# Tuning a minibinder against a DUF4364 protein

The target was a DUF4364 domain-containing protein from unclassified Candidatus Epulonipiscium, possibly just one domain of it. Its site spanned mostly helices and loops, mixing hydrophobic patches with acidic side chains.

Target sequence: MSYDMTENTQDKLIILYLLTKMQSPLTLSQLTIAILEQEYCDYFTLQQNLTELNKASLIIKNMHNNISNYTVTPSGAQIANAHFQLLPPDILAELNQFVLDTSKEAKNILDITATYCKNNEKEHEYIVYCKITENDSILFELNLNVSTNNVANSICNNFKKNTNEIYSEILHLLTKG

Starting 64-residue, four-helix binder: MEELLAEILKEHPGPSLRLIRVIRRTLEAIFSGLFERPRRRRNRFREMGYSEERIEEVDRAIGQ

Predicted complex (target, then binder):
Amino acid sequence: MSYDMTENTQDKLIILYLLTKMQSPLTLSQLTIAILEQEYCDYFTLQQNLTELNKASLIIKNMHNNISNYTVTPSGAQIANAHFQLLPPDILAELNQFVLDTSKEAKNILDITATYCKNNEKEHEYIVYCKITENDSILFELNLNVSTNNVANSICNNFKKNTNEIYSEILHLLTKG
Amino acid sequence: MEELLAEILKEHPGPSLRLIRVIRRTLEAIFSGLFERPRRRRNRFREMGYSEERIEEVDRAIGQ
Repeated sequence: MSYDMTENTQDKLIILYLLTKMQSPLTLSQLTIAILEQEYCDYFTLQQNLTELNKASLIIKNMHNNISNYTVTPSGAQIANAHFQLLPPDILAELNQFVLDTSKEAKNILDITATYCKNNEKEHEYIVYCKITENDSILFELNLNVSTNNVANSICNNFKKNTNEIYSEILHLLTKG
Repeated sequence: MEELLAEILKEHPGPSLRLIRVIRRTLEAIFSGLFERPRRRRNRFREMGYSEERIEEVDRAIGQ
């Protein structure tokens, strides 16, 4: 008698897949466009699904300058990677196209930089600057003092390589209370 | 309707015209009773031949 699956299962899987395929966080506005433009569900159902996915620790909601951003957790990504084939091919194609289009816009809008410099006045001090800028606003900025060139370089390379994971983990740790 | 739209947009600072359009469309569909137009996208798991057991497994994994 539990044949009656929730009608939101597909909608939640769509959200998890979309966030898993994105290389950067999605703003609430971008996510709203992705879901409503294709009419996968209405606005209020979307809000309910985001709350439930967050409560289940499958996504993370972040706030920066009064802008909500969403990322998938490792658990959420695991579900998406395991089950995305249950989505109809036409929906998968639409989601993949949104990811491509949004990634192009994100690269034009999002600027990811990671550099370091030696402090001229202090021996054994390198200052690492990592920044994610969105539309001339800082989404995330990290400055670190480290003692060696090798550590500074490693941080810059890892930040560029793992930007989404680093941003997501830091915000998760700082917001979990 | 315009009050509800304004309330929603508080969560979307600096909204694009594209965003305003899709939110307005969803509200108009709800108020006009045309909300069920996206029905063709629901229950696609069954149309693709997936068993109810498989769908139930995904529902449980998502935490519902």

All structures here were modeled, so read every effect on binding as a prediction rather than a measurement. Mutations always refer to the binder.

## Helices 2 and 3 and the target's Y43

The first variant combined K10R and F45L. Binder K10 had no steady contact, while F45, on helix 3, packed against target Q10 and L86. The prediction: probably a far worse binder. No reliable pose emerged. Losing aromatic bulk was a plausible cause, though K10R could not be excluded.

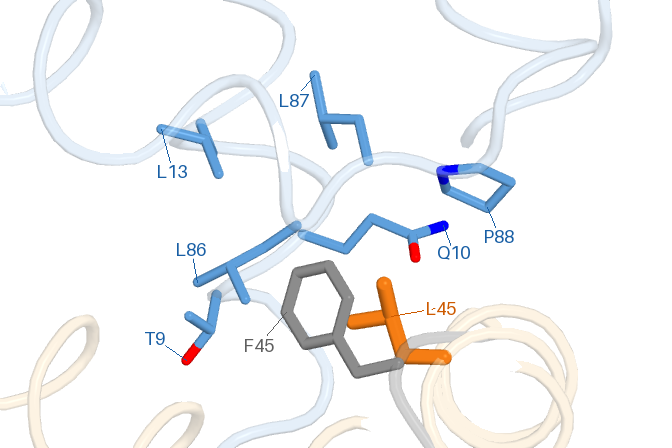
F45L overlaid on the earlier pose near target Q10, L86 and P88, with the old side chain gray, the new one orange and target residues blue. These views use one predicted model apiece and draw its polar contacts as dashes; the text goes by what most predictions agree on, which may be fewer bonds.

Next came V22I, P38E and E56Q. On helix 2, V22 sat against target I33, L36 and E37; P38 grazed target E39, and E56 had no stable partner. With these mutations, the binder likely ranked below the start in predicted binding. Its placement was uncertain, but isoleucine may have crowded the patch, or the new glutamate repelled target E39.

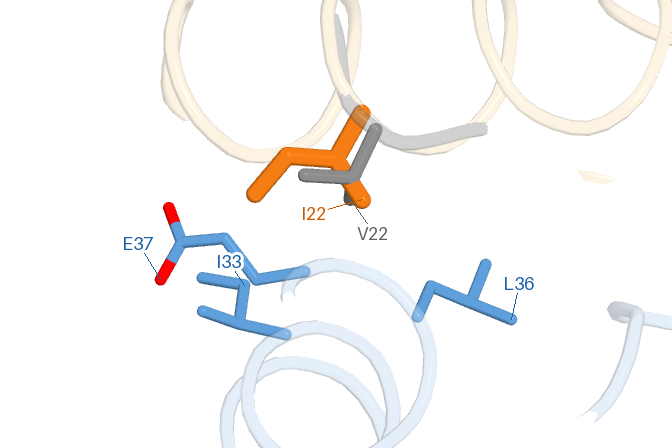
V22I overlaid on the earlier pose beside target I33, L36 and E37.

L19S and R44Q changed helices 2 and 3. L19 had touched target S29, T32 and I33, while R44 lay on target P88 and salt-bridged D90. The pair was predicted to be a large setback. No convincing complex formed; losing either the hydrophobic packing or the charge pair could have been responsible.

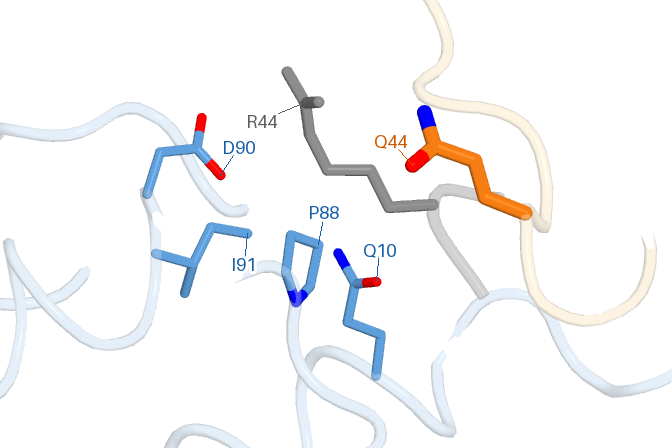
R44Q overlaid on the earlier pose near target P88, D90 and I91.

I8V shortened a helix 1 residue resting on target Y43. The computed verdict: probably a worse binder. Valine still reached the ring, but binder T26 lost its hydrogen bond to that tyrosine's backbone, and binder D59 left target M5. The extra carbon may have helped seat the binder.

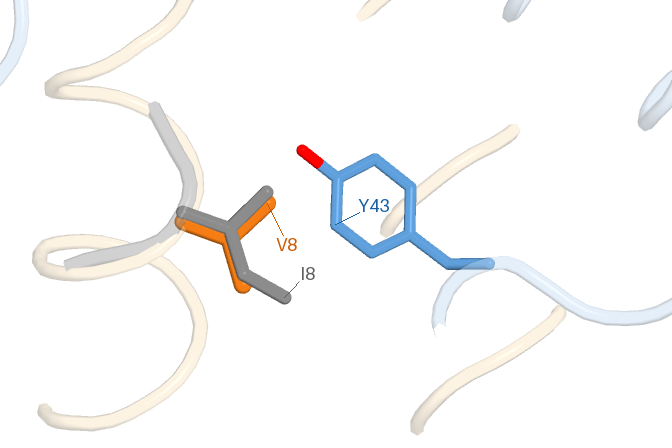
I8V beside target Y43, with the old binder overlaid on the new pose.

R18H, L19W and R21I all fell on helix 2. Both arginines had salt-bridged target E37, with R18 also touching I33, and L19 had covered target S29, T32 and I33. With this trio, modeled binding likely fell far below the start. The pose was unresolved, plausibly because the charge pairs vanished or tryptophan was too bulky.

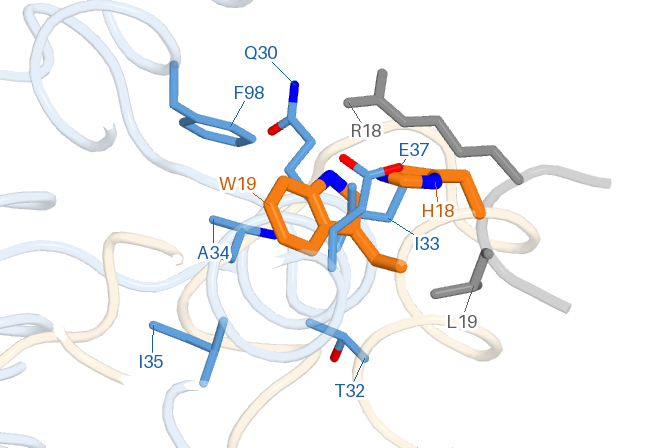
R18H and L19W overlaid on the earlier pose near target T32, I33 and E37.

R18V and F35N replaced the arginine contacting target I33 and E37 and a helix 3 phenylalanine without steady contacts. This was likely a major setback for predicted binding. Again no dependable pose appeared. Both R18 variants hinted that target E37 favored a positive partner, but neither isolated that effect.

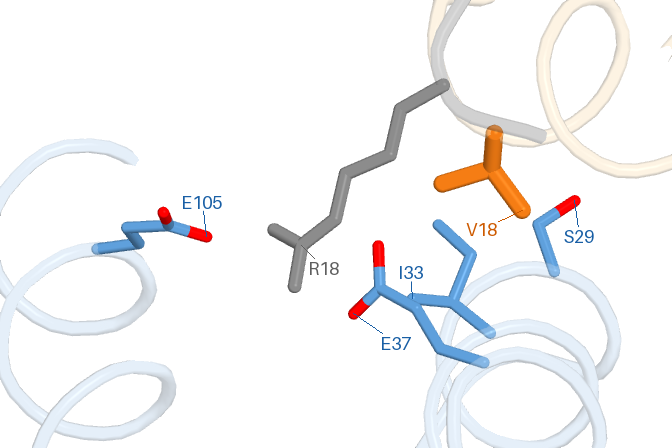
R18V overlaid on the earlier pose near target S29, I33 and E37.

## Helix 4 and the middle helices

T26S and I62L were conservative swaps. T26, on helix 2, had packed against target L36 and Y43 and bonded to the Y43 backbone; I62, on helix 4, had touched target K12 and L13. The prediction: probably a better binder, and both mutations were carried forward.

S26 kept the backbone bond and target L36, while L62 met target T9 and K12. Binder R54 and Q64 gained hydrogen bonds to target H83 and K12, respectively, although H12 lost its bond to target Y43 and V58 left target L86. Subtle reseating may have helped, with neither mutation earning sole credit.

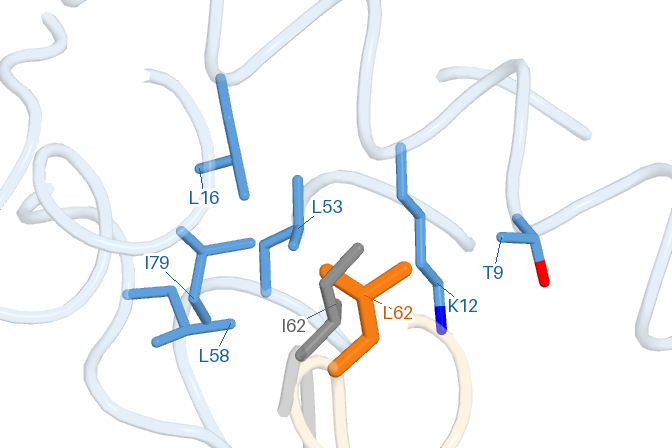
I62L near target T9, K12 and I79, with the old binder overlaid on the new pose.

E2H, L19M and S26E followed. E2 had only brushed target T175, L19 had covered target S29, T32 and I33, and S26 had met target L36 and the Y43 backbone. With these, the binder was expected to rank far below the best design so far. It could not be placed reliably. Glutamate may have been too large and charged for serine's spot.

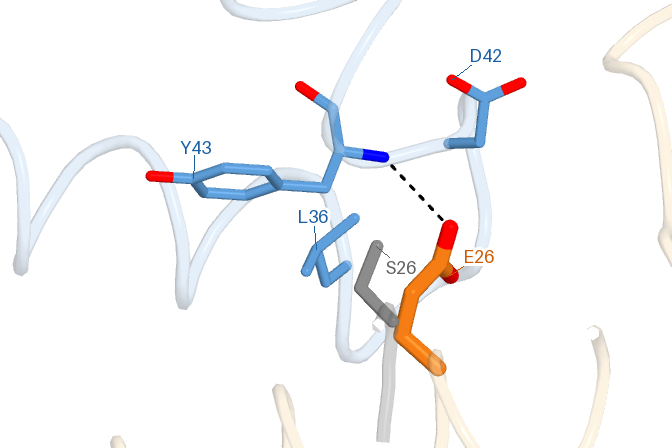
S26E beside target L36, D42 and Y43.

M48S trimmed a helix 3 residue lying on target P88. It was likely a wash for predicted binding and was not kept. Serine made no lasting contact, and binder R44 lost its salt bridge to target D90, suggesting that neither interaction was essential.

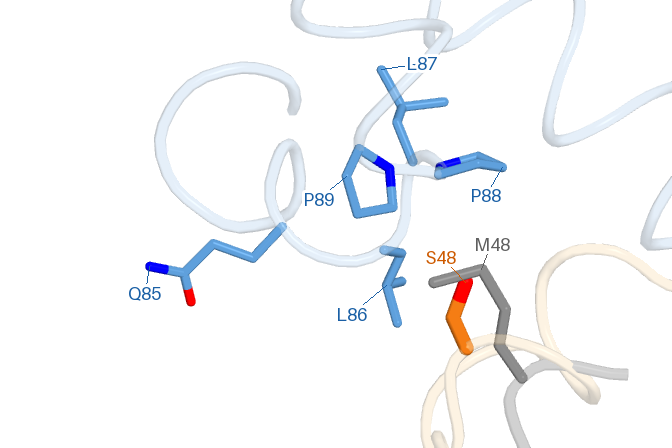
M48S near target L87, P88 and P89.

Another variant combined P15D, D59G and L62F. Loop residue P15 had skimmed target Y167 and S168, D59 had hydrogen-bonded to target T9, and L62 had touched target T9 and K12. The modeled result: probably a worse binder.

F62 additionally reached target L13, L16, L53, L58 and I79. However, D15 had no steady partner, G59 only grazed target T9, and binder Q64 lost target K12. Lost hydrogen bonds, or a helix loosened by glycine, may have outweighed the added packing.

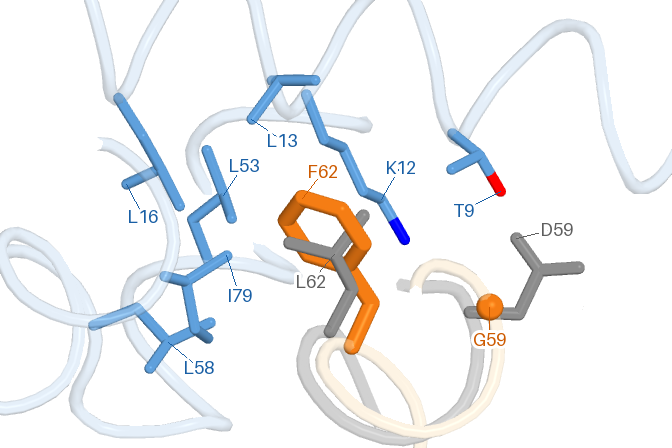
L62F and D59G near target T9, K12, L13 and I79.

## Around the target's L28, T32 and Y43

H12S and P13L altered the loop after helix 1. H12 had packed against target L28 and bonded to S29, while P13 had lightly touched target N66 and I67. With both mutations, computed binding likely ranked below the best design so far.

S12 bonded to the target N66 backbone, and L13 took over target L28 and S29. Nearby binder residues gained contacts with target H172, N164 and E134, so the contacts alone did not explain the decline.

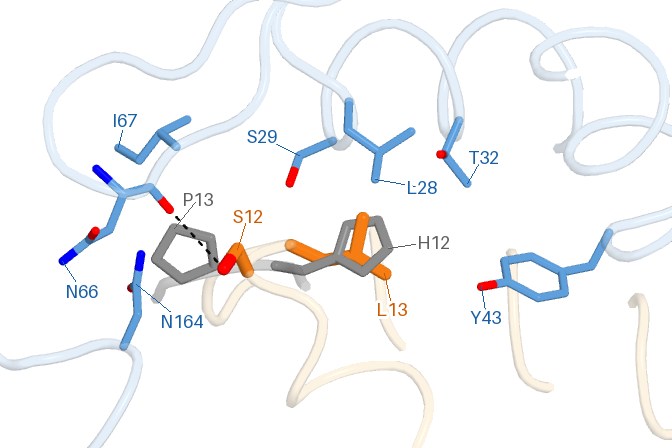
H12S and P13L near target L28, S29 and N66.

I8F enlarged the helix 1 contact with target Y43. It was predicted to be a setback. Phenylalanine reached target Y43 and F44, and binder H12 regained its bond to target Y43, but R54 lost its bond to target H83. With valine also disfavored, isoleucine's particular shape seemed to matter.

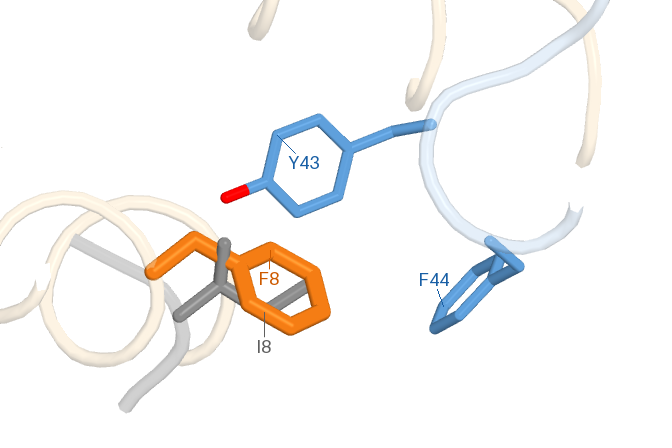
I8F beside target Y43 and F44.

L19V, I23N and S26E changed helix 2's contact face. L19 had met target S29, T32 and I33; I23, target T32 and Y43; and S26, target L36 and the Y43 backbone. The prediction: probably a much worse binder. No trustworthy pose resulted, perhaps because a largely hydrophobic face had become too polar.

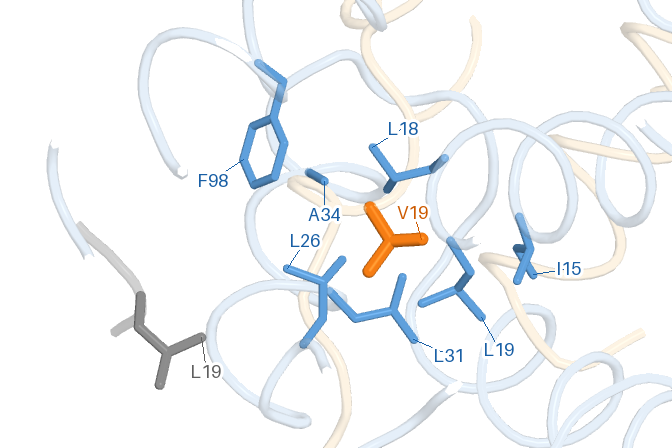
L19V overlaid on the earlier pose, with target L26, L31, A34 and F98.

H12Y and L34N were both loop mutations. H12 had contacted target L28 and S29, whereas L34 had no regular partner. With this pair, predicted binding likely rose above the best design so far, and both were kept.

Y12 packed across target L28, S29, T32 and Y43 and hydrogen-bonded to T32. A larger ring with a hydroxyl plausibly suited this partly polar patch. N34 still made no steady contact, though an indirect contribution remained possible.

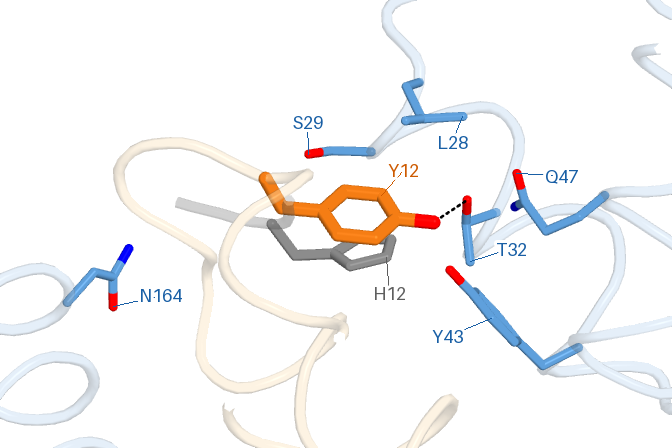
H12Y among target L28, S29, T32 and Y43.

## Helix 3 and the binder's C-terminal end

P38I, Y50H and Q64N came together. P38 had grazed target E39, Y50 had touched target L86 and bonded to the Q85 backbone, and Q64 had bonded to target T9 and K12 while packing against the latter. The set was likely an improvement in modeled binding and was carried forward.

The pose shifted. I38 lay against target E39, C41 and D42, H50 bonded to the target L86 backbone, and N64 retained the terminal hydrogen bonds. Binder L4 also reached target F44, while some polar contacts disappeared, including binder R40's bridge to target E94. Better helix 3 packing may have helped, but the effects were inseparable.

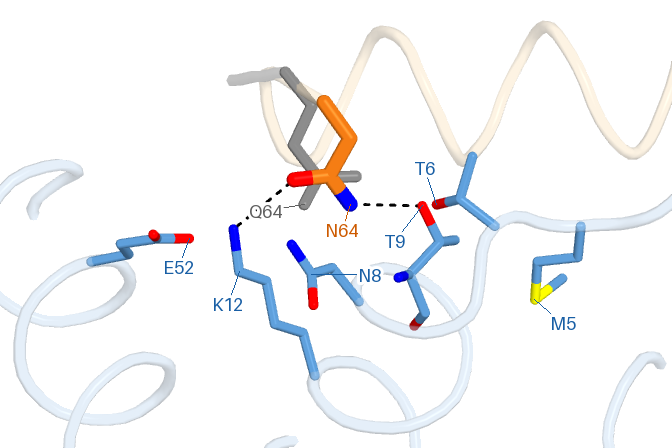
Q64N near target N8, T9 and K12.

Then came R42N, R54P and V58S. R42 had salt-bridged target E7 and D11; on helix 4, R54 had touched target L86, and V58 target T9, H83 and L86. The computed call: probably a worse binder.

N42 lacked steady contacts, P54 stayed on target L86, and S58 retained only target H83. Binder F45 also lost target Q10 and P88. Lost charge pairing, reduced packing and proline's strain on a helix were all plausible causes.

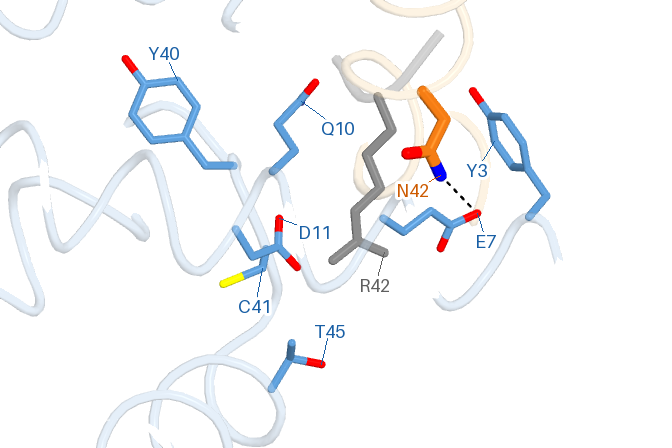
R42N near target E7, Q10 and D11.

R44Q was then tried alone, replacing the arginine that touched target P88 and bridged to D90. With R44Q, the binder likely ranked above the best design so far in predicted binding, and the mutation was kept.

Q44 stayed on target P88 without the salt bridge. Binder R41 gained hydrogen bonds to target Q10 and Q38 and packing on Y40, although F45 left target M5 and P88, and R46 left target D4. Helix 3 may have settled more favorably. In hindsight, L19S probably drove the earlier L19S/R44Q decline, though the background differed.

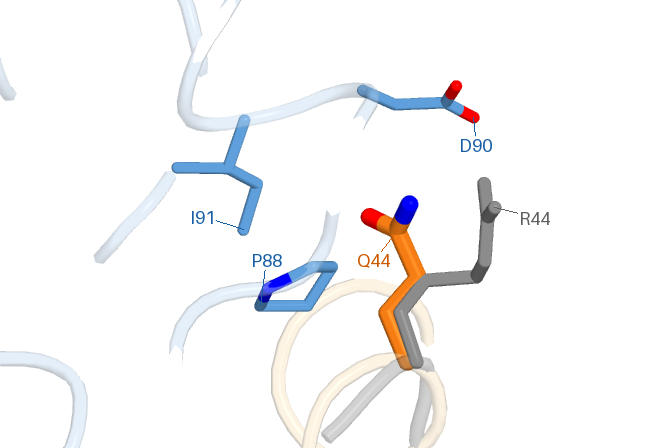
R44Q near target P88, D90 and I91, with the old binder overlaid on the new pose.

## The whole interface

The best design overall carried H12Y, T26S, L34N, P38I, R44Q, Y50H, I62L and Q64N. It had a confidently modeled interface and was predicted to bind far better than the start.

Final sequence: MEELLAEILKEYPGPSLRLIRVIRRSLEAIFSGNFERIRRRRNQFREMGHSEERIEEVDRALGN

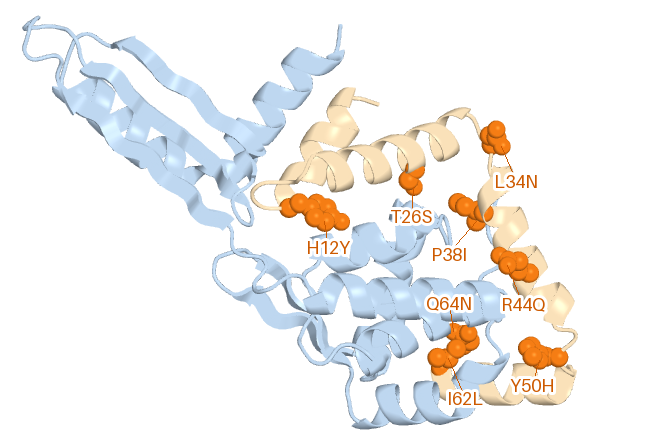
The final complex, with the target pale blue, the binder pale orange and side chains differing from the start as orange spheres.

The predictions favored a hydrophobic binder face of I8, L19, V22 and I23 against target T32, I33, L36 and Y43, with tyrosine at binder position 12 and a small hydroxyl side chain at 26. The preferred design paired binder arginines 18, 25, 41 and 42 with target E37, E39, E94 and D11, respectively, yet neutral glutamine did better at 44. Binder I38 covered the target's E39–D42 loop, while binder F45, H50, V58 and L62 packed around target T9, K12 and L86.

The predictions argued against shrinking I8 to valine or enlarging it to phenylalanine. On less direct evidence from combined mutations, they also disfavored replacing binder R18, L19 or F45, placing glutamate at 26, and putting glycine or proline in helix 4. Extra contacts alone did not guarantee better predicted binding.